The target is a 4'-phosphopantetheinyl transferase superfamily protein from Mesorhizobium.

Target sequence: MPARDIEVSQSHSHDWSAVAVSAVGLIGIDIERWHPLANYRQLARHIMTDREVRMFEDIPRELSARKFLELWTRKEAVLKCVGHGLQQDPLTLHTGWDEQAVQFGGLHYYLHALPIRGELIGHVASHHPRKIIMRTLPSQFDVQLGQPDTT

Starting minibinder: MIYVYLPGKEKSPVYQVEDPDDPDSVYLVMLIYYEDKNQLTVVVAKIDKKTGEVENYQFRMSEEDVEKFRKAVEKNGDGVEEIIKKVLREIRRR

In silico complex, binder last:
Amino acid sequence: MPARDIEVSQSHSHDWSAVAVSAVGLIGIDIERWHPLANYRQLARHIMTDREVRMFEDIPRELSARKFLELWTRKEAVLKCVGHGLQQDPLTLHTGWDEQAVQFGGLHYYLHALPIRGELIGHVASHHPRKIIMRTLPSQFDVQLGQPDTT
Amino acid sequence: MIYVYLPGKEKSPVYQVEDPDDPDSVYLVMLIYYEDKNQLTVVVAKIDKKTGEVENYQFRMSEEDVEKFRKAVEKNGDGVEEIIKKVLREIRRR
Repeated sequence: MPARDIEVSQSHSHDWSAVAVSAVGLIGIDIERWHPLANYRQLARHIMTDREVRMFEDIPRELSARKFLELWTRKEAVLKCVGHGLQQDPLTLHTGWDEQAVQFGGLHYYLHALPIRGELIGHVASHHPRKIIMRTLPSQFDVQLGQPDTT
Repeated sequence: MIYVYLPGKEKSPVYQVEDPDDPDSVYLVMLIYYEDKNQLTVVVAKIDKKTGEVENYQFRMSEEDVEKFRKAVEKNGDGVEEIIKKVLREIRRR
């Protein structure tokens, strides 16, 4: 039987995956691998509020792909934290790029940028501010069957 | 605290498992399959439900267990459950 006070959220982008775990309430995670898209500004109208679109239009073009994915992962993380019982339309959710706390459906959500370098962008959302502990899972090529690694 | 596991560039099926003999613990079992090397690593996060403390365990699985995993992915066989039971038995010996 699943433990109701342990929450798990998972996200995949291309060949990357992330698993977020909390013993202290609902969470949502989203990651995206950076990739060039020619039409981020056209896509913005499908996911950004009117205010977000205006802010996005002021962003230099060379930053637009990354800024789009930053916003997208923020929205997706919140929507995953909301769960399946509510309408999940990103056009009705304002996150912006800098706000640590946002409101949706009368509730507060807190966003935490994942400290990932390189090609990944990601966020975790929760109902309270939380410290994030990251673990990049190691590859063990020289360890034989079943031996524990406590590092 | 929120723990985030980033298994790199490989698929990572996740299973949540409880132990009837230890009702204060829950185990998250992450199976990380490296296709290019045909290798399976299993990571277990043992979570104390009362304190939120997490213990991490890691296993490199044998070629026999990798084959069980591959067959289970194709046909919903018992291979994944057997692998999970095997690693949880090893953790309990501790």

All structures and binding effects described here are computed, and however plausible, none has been measured.

## Round 1: E10K and I32L

E10K reverses a charge in a binder loop, and I32L reshapes a strand 3 side chain. Neither old residue has assignable contacts, because the starting design cannot be docked reliably. The pair is predicted to boost binding and is carried forward. K10 rests against target D15, and L32 against target L137. Relieving repulsion near that aspartate may help, though either mutation could be responsible.

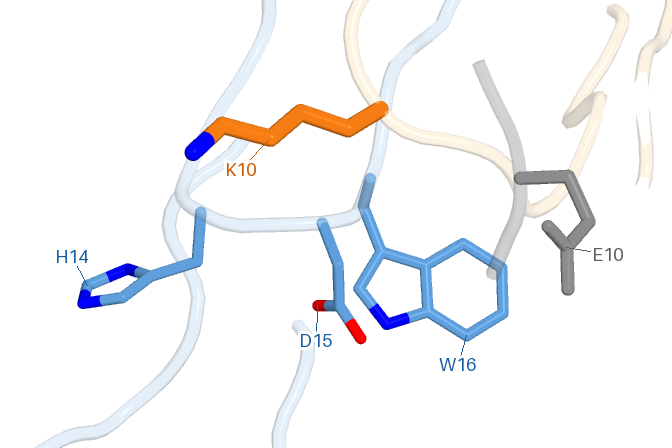
E10K near target H14, D15 and W16, with the old binder overlaid on the new pose (old side chain gray, new orange, target blue). Dashes in these pictures mark polar contacts in a single prediction; a bond that most other predictions lack is treated as absent in the text.

## Round 2: M61K

M61K puts a charge on a loop residue with no stable target contact. Predicted binding diminishes, so M61 stays. The variant has no reliable placement, which the contacts do not explain.

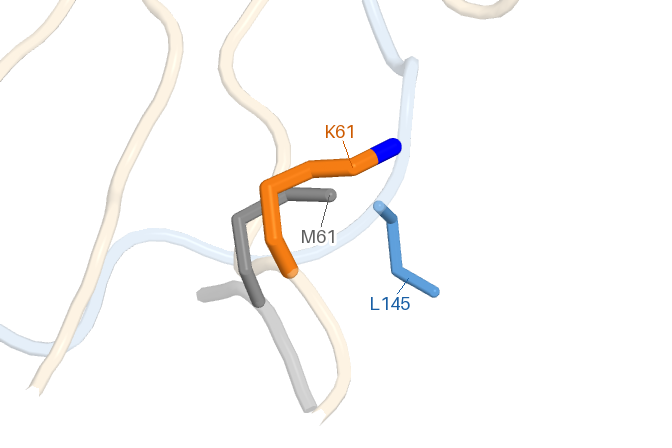
M61K shown with target L145.

## Round 3: K9V and V26N

K9V alters a loop residue whose backbone hydrogen-bonds to target S17, while V26N replaces a valine lying against target I6. Together they are predicted to diminish binding greatly and are discarded. Docking becomes uncertain, perhaps because asparagine suits that hydrophobic contact poorly, or because branched valine strains the loop.

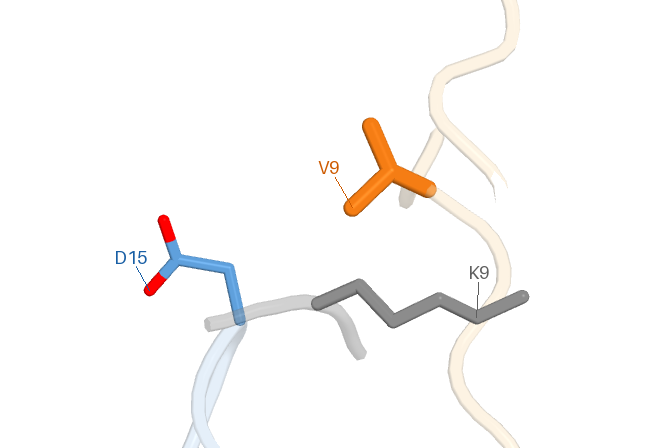
K9V near target D15, overlaid on the earlier pose.

## Round 4: Y3N, P7A and Q58E

In binder strand 1, Y3 pairs its backbone with target V21 and leans on I133, while P7 grazes target S17, A18 and L137. Binder Q58 contacts target P138 and S139, hydrogen-bonding to the latter's backbone. Making Y3N, P7A and Q58E is predicted to boost binding, giving the best design so far.

N3 keeps the backbone pairing but loses the I133 contact. A7 gains a backbone hydrogen bond with target S17, plausibly because alanine has the amide hydrogen that proline lacks. E58 adds a bond to the S139 side chain. Binder L6 also shifts from target A18 to W16 and L120, and binder K9 pairs with target D15, while contacts with target G146 and P148 disappear. Better hydrogen bonding is a likely reason, but no single mutation can be credited.

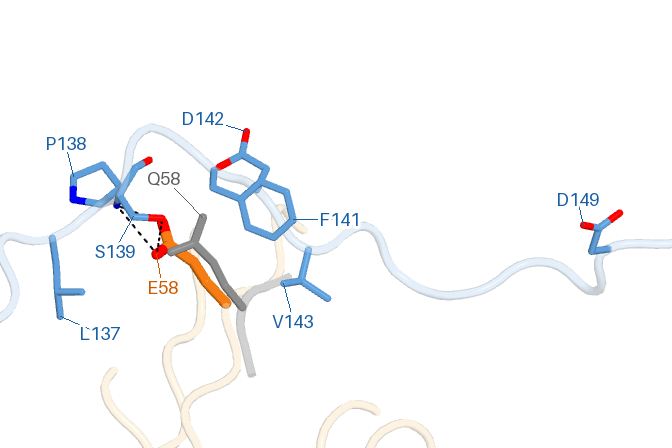
Q58E with target L137, P138, S139 and neighbours.

## Round 5: V4I, L32R and D65E

V4I enlarges a valine nestled among target A20, L114, I132 and M134. L32R charges a contact with target L137, and D65E changes a helix residue without a steady partner. Modelled binding diminishes sharply, and all three are dropped. With no dependable pose, crowding at position 4 and a charge against leucine are both candidate explanations.

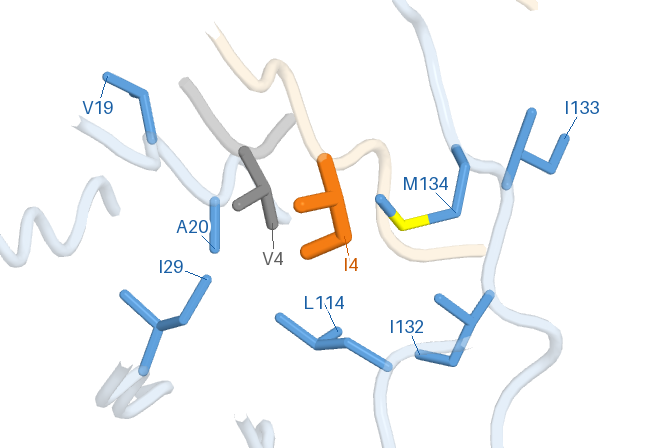
V4I among target A20, L114, I132 and M134.

## Round 6: S12R

S12R replaces a loop serine that only brushes target Q10 and S17. This alone is predicted to diminish binding greatly and is not kept. Arginine finds no stable partner, binder K9 loses its backbone pairing with target S17, and binder V4 loses target L114 and I132. A long, charged side chain here seems to unsettle the neighbouring interface.

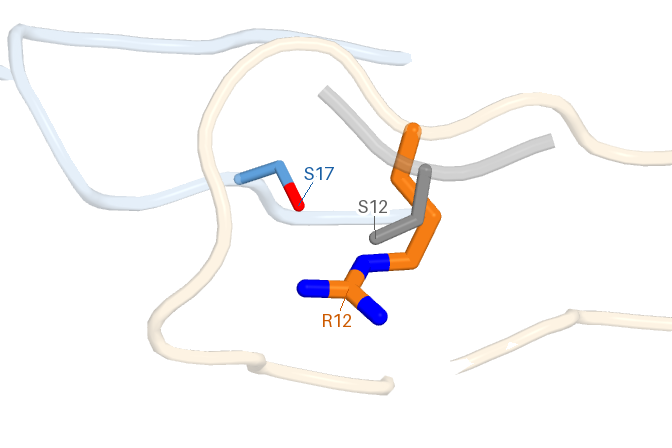
S12R beside target S17.

## Round 7: K86M

K86M removes a helix 2 charge that has no lasting target contact. Predicted binding is essentially unchanged, and K86 stays. Methionine finds no partner either, which probably explains the indifference despite small contact shifts along strand 1.

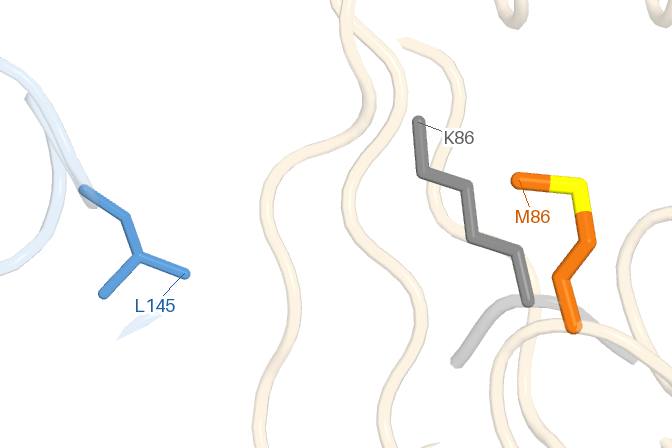
K86M shown with target L145.

## Round 8: I2S and N3R

I2S shrinks a side chain tucked against target I27, V124, R130 and I132. N3R changes the residue paired with target V21. The pair is expected to diminish binding severely and is set aside. No convincing pose remains, plausibly because serine cannot fill isoleucine's largely hydrophobic site.

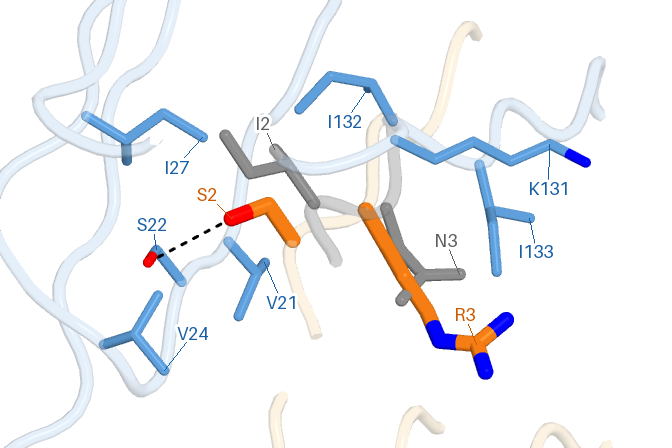
I2S and N3R with target V21, I27, I132 and I133.

## Round 9: N3R and E90K

N3R, at the backbone pairing with target V21, now comes with E90K, at a helix position without steady contacts. Binding is predicted to diminish, so neither is retained. R3 keeps the pairing and reaches target I133, but binder V4 loses target I132 and binder I47 loses target V21. The milder loss suggests that I2S contributes substantially in round 8.

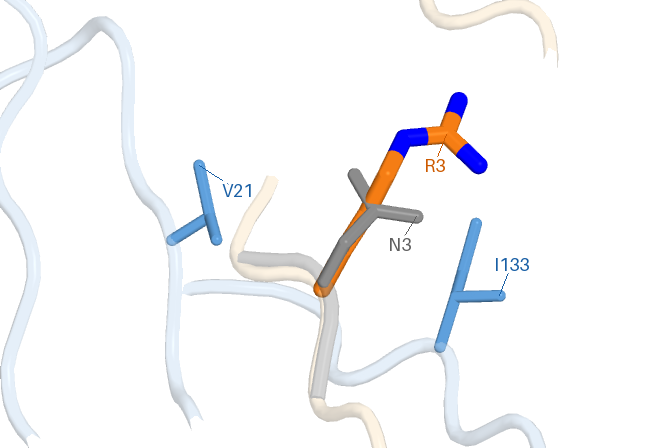
N3R beside target V21 and I133.

## Round 10: T51F

T51F adds an aromatic ring at a loop position that does not engage the target. Computed binding holds about level, and T51 remains. The ring makes no stable contact, so its hydrophobic surface apparently goes unused.

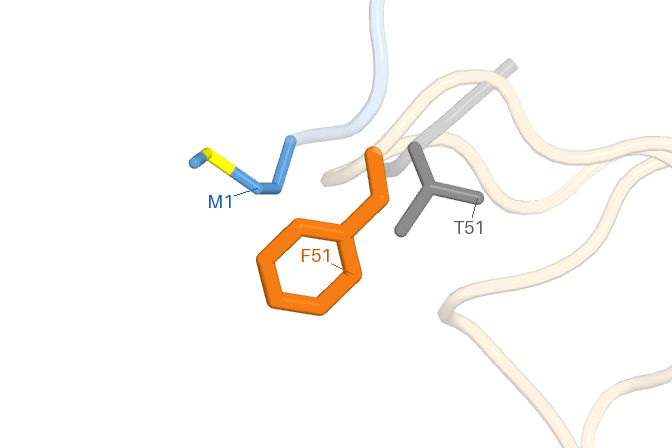
T51F shown with target M1.

## Round 11: K10E, G52P and E58L

K10E restores the acid where the binder backbone bonds to target S17. G52P replaces a strand glycine skimming target A23, and E58L removes the carboxylate bonded to target S139. The combination greatly diminishes predicted binding and is rejected. The binder no longer docks reliably. Repulsion from target D15, proline in a strand and lost hydrogen bonds could each contribute.

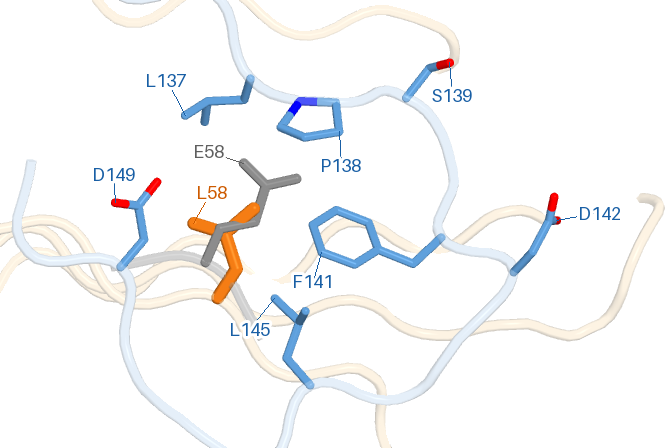
E58L with target L137, P138, S139 and neighbours.

## Round 12: M1G and D65S

M1G strips a side chain resting on target I133, and D65S changes a helix residue with no regular partner. These mutations are predicted to diminish binding and are left behind. G1 merely grazes target V21 and K131. Although S65 bonds to target D149, binder K9 and K10 lose bonds to target S17, and binder V4 loses target I132. Methionine may help seat the first strand.

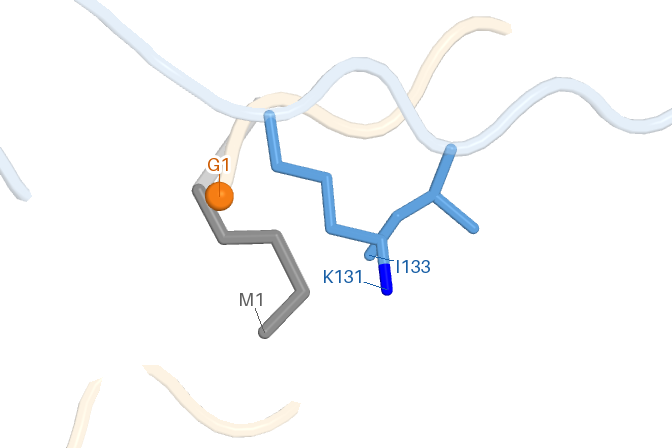
M1G beside target K131 and I133.

## Round 13: L6V and Q16A

L6V shortens a leucine touching target W16, L120 and M134, while Q16A trims a glutamine just reaching target I6 and V8. Expected binding diminishes, so the best design so far stands. V6 keeps its backbone bonds but misses target L120, and A16 has no steady contact. Both may simply be too short.

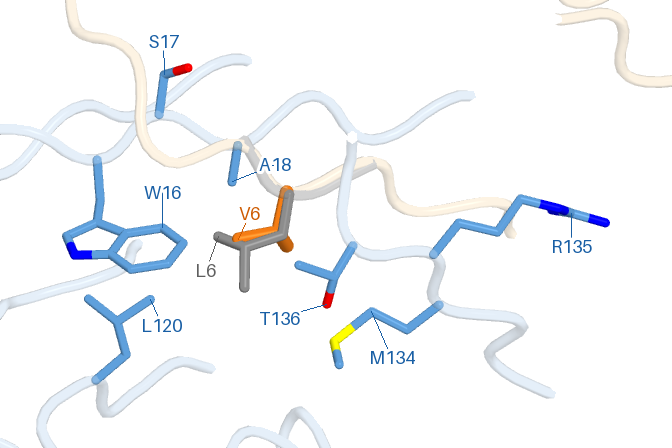
L6V among target W16, L120 and M134.

## Round 14: K10W, L28N and R94L

K10W alters a loop residue whose backbone bonds to target S17. L28N replaces a leucine against target V8 and V21, and R94L changes the terminus, which brushes target Q144 and G146. In the model they diminish binding steeply, and none is adopted. The pose is unresolved, possibly reflecting the lost hydrophobic contact at 28 or the lost charge at 10.

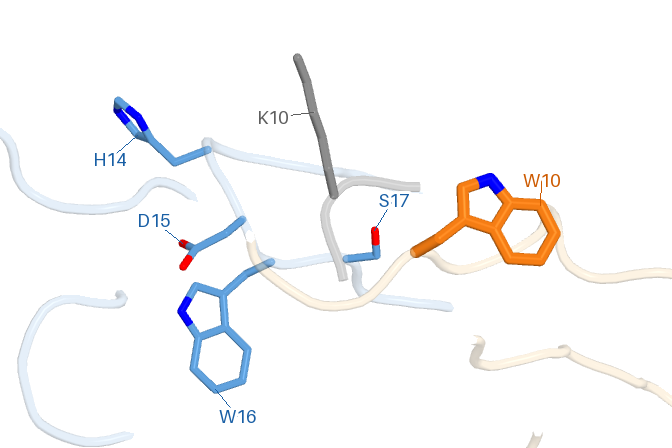
K10W near target H14 through S17, overlaid on the earlier pose.

## Round 15: N3Q and I47N

N3Q lengthens the residue paired with target V21, and I47N puts an amide where isoleucine meets target I6 and V21. Predicted binding is much diminished, and both are discarded. No trustworthy pose emerges. As in rounds 3 and 14, asparagine on this hydrophobic face is suspect, although it is never tested alone.

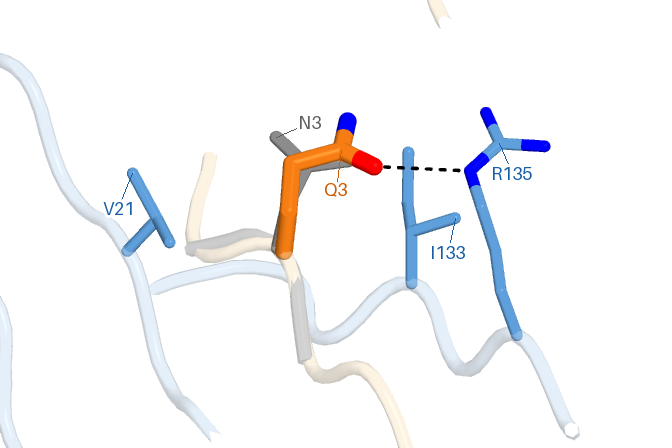
N3Q with target V21, I133 and R135.

## Round 16: I2S, V4Y and K11R

I2S and V4Y change two strand 1 residues lodged against target I27 and V124, and A20 and L114, respectively. K11R alters a lysine lightly touching target S17. The trio is predicted to diminish binding drastically and goes no further. Docking is again uncertain, with serine probably underfilling one site and tyrosine overfilling the other.

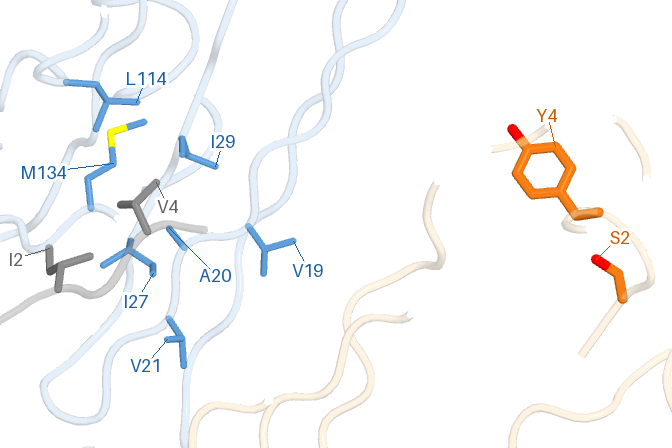
V4Y and I2S near target A20, I27 and L114, overlaid on the earlier pose.

## Round 17: S12M

S12M replaces the loop serine in glancing contact with target Q10 and S17. It is predicted to boost binding greatly and is kept. M12 settles against target S17 and V19. Binder N3 gains a hydrogen bond to target R135, while binder L6 loses target M134. Given arginine's result here, length alone seems insufficient: a flexible, nonpolar chain probably suits the target valine.

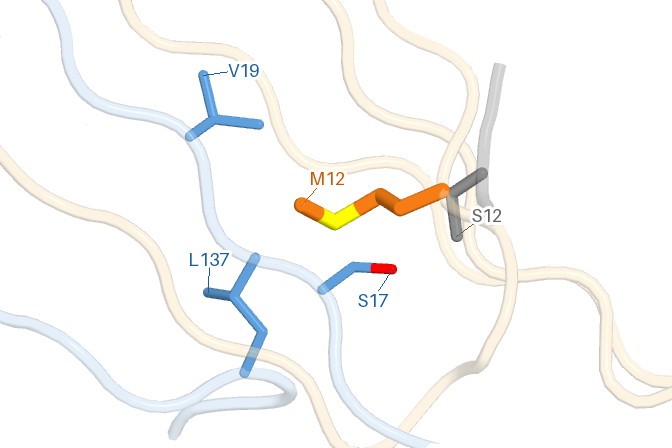
S12M with target S17, V19 and L137.

## The resulting design

The best design overall carries Y3N, P7A, E10K, S12M, I32L and Q58E. It has a confidently modelled interface and is predicted to bind far better than the start.

Final sequence: MINVYLAGKKKMPVYQVEDPDDPDSVYLVMLLYYEDKNQLTVVVAKIDKKTGEVENYEFRMSEEDVEKFRKAVEKNGDGVEEIIKKVLREIRRR

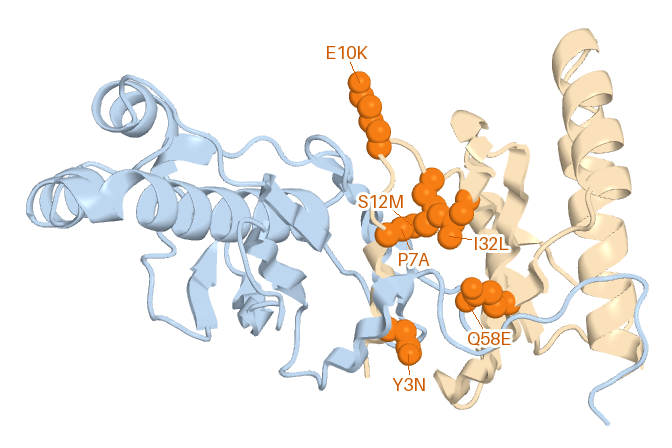
The final complex, with the target pale blue, the binder pale orange and side chains that differ from the start as orange spheres.

## What this target wants

The predictions favor a binder whose first strand pairs with two target segments, S17 to V21 and K131 to L137. That strand does best with fitted hydrophobic side chains at M1, I2, V4 and L6, alongside asparagine at 3 and alanine rather than proline at 7. The following loop bonds through its backbone to target D15 and S17, and the favored designs have lysine at 10. Methionine at 12 is the only gain traced to a single mutation.

Around this strand, the models favor aliphatic binder residues at 26, 28 and 47 against target I6 and V21, leucine at 32 against target L137, and glutamate at 58 to accept hydrogen bonds from target S139. They disfavor arginine at 12 and, on the less direct evidence of combined mutations, polar replacements at hydrophobic contacts, extra bulk at 4, and shorter side chains at 1, 2 or 6.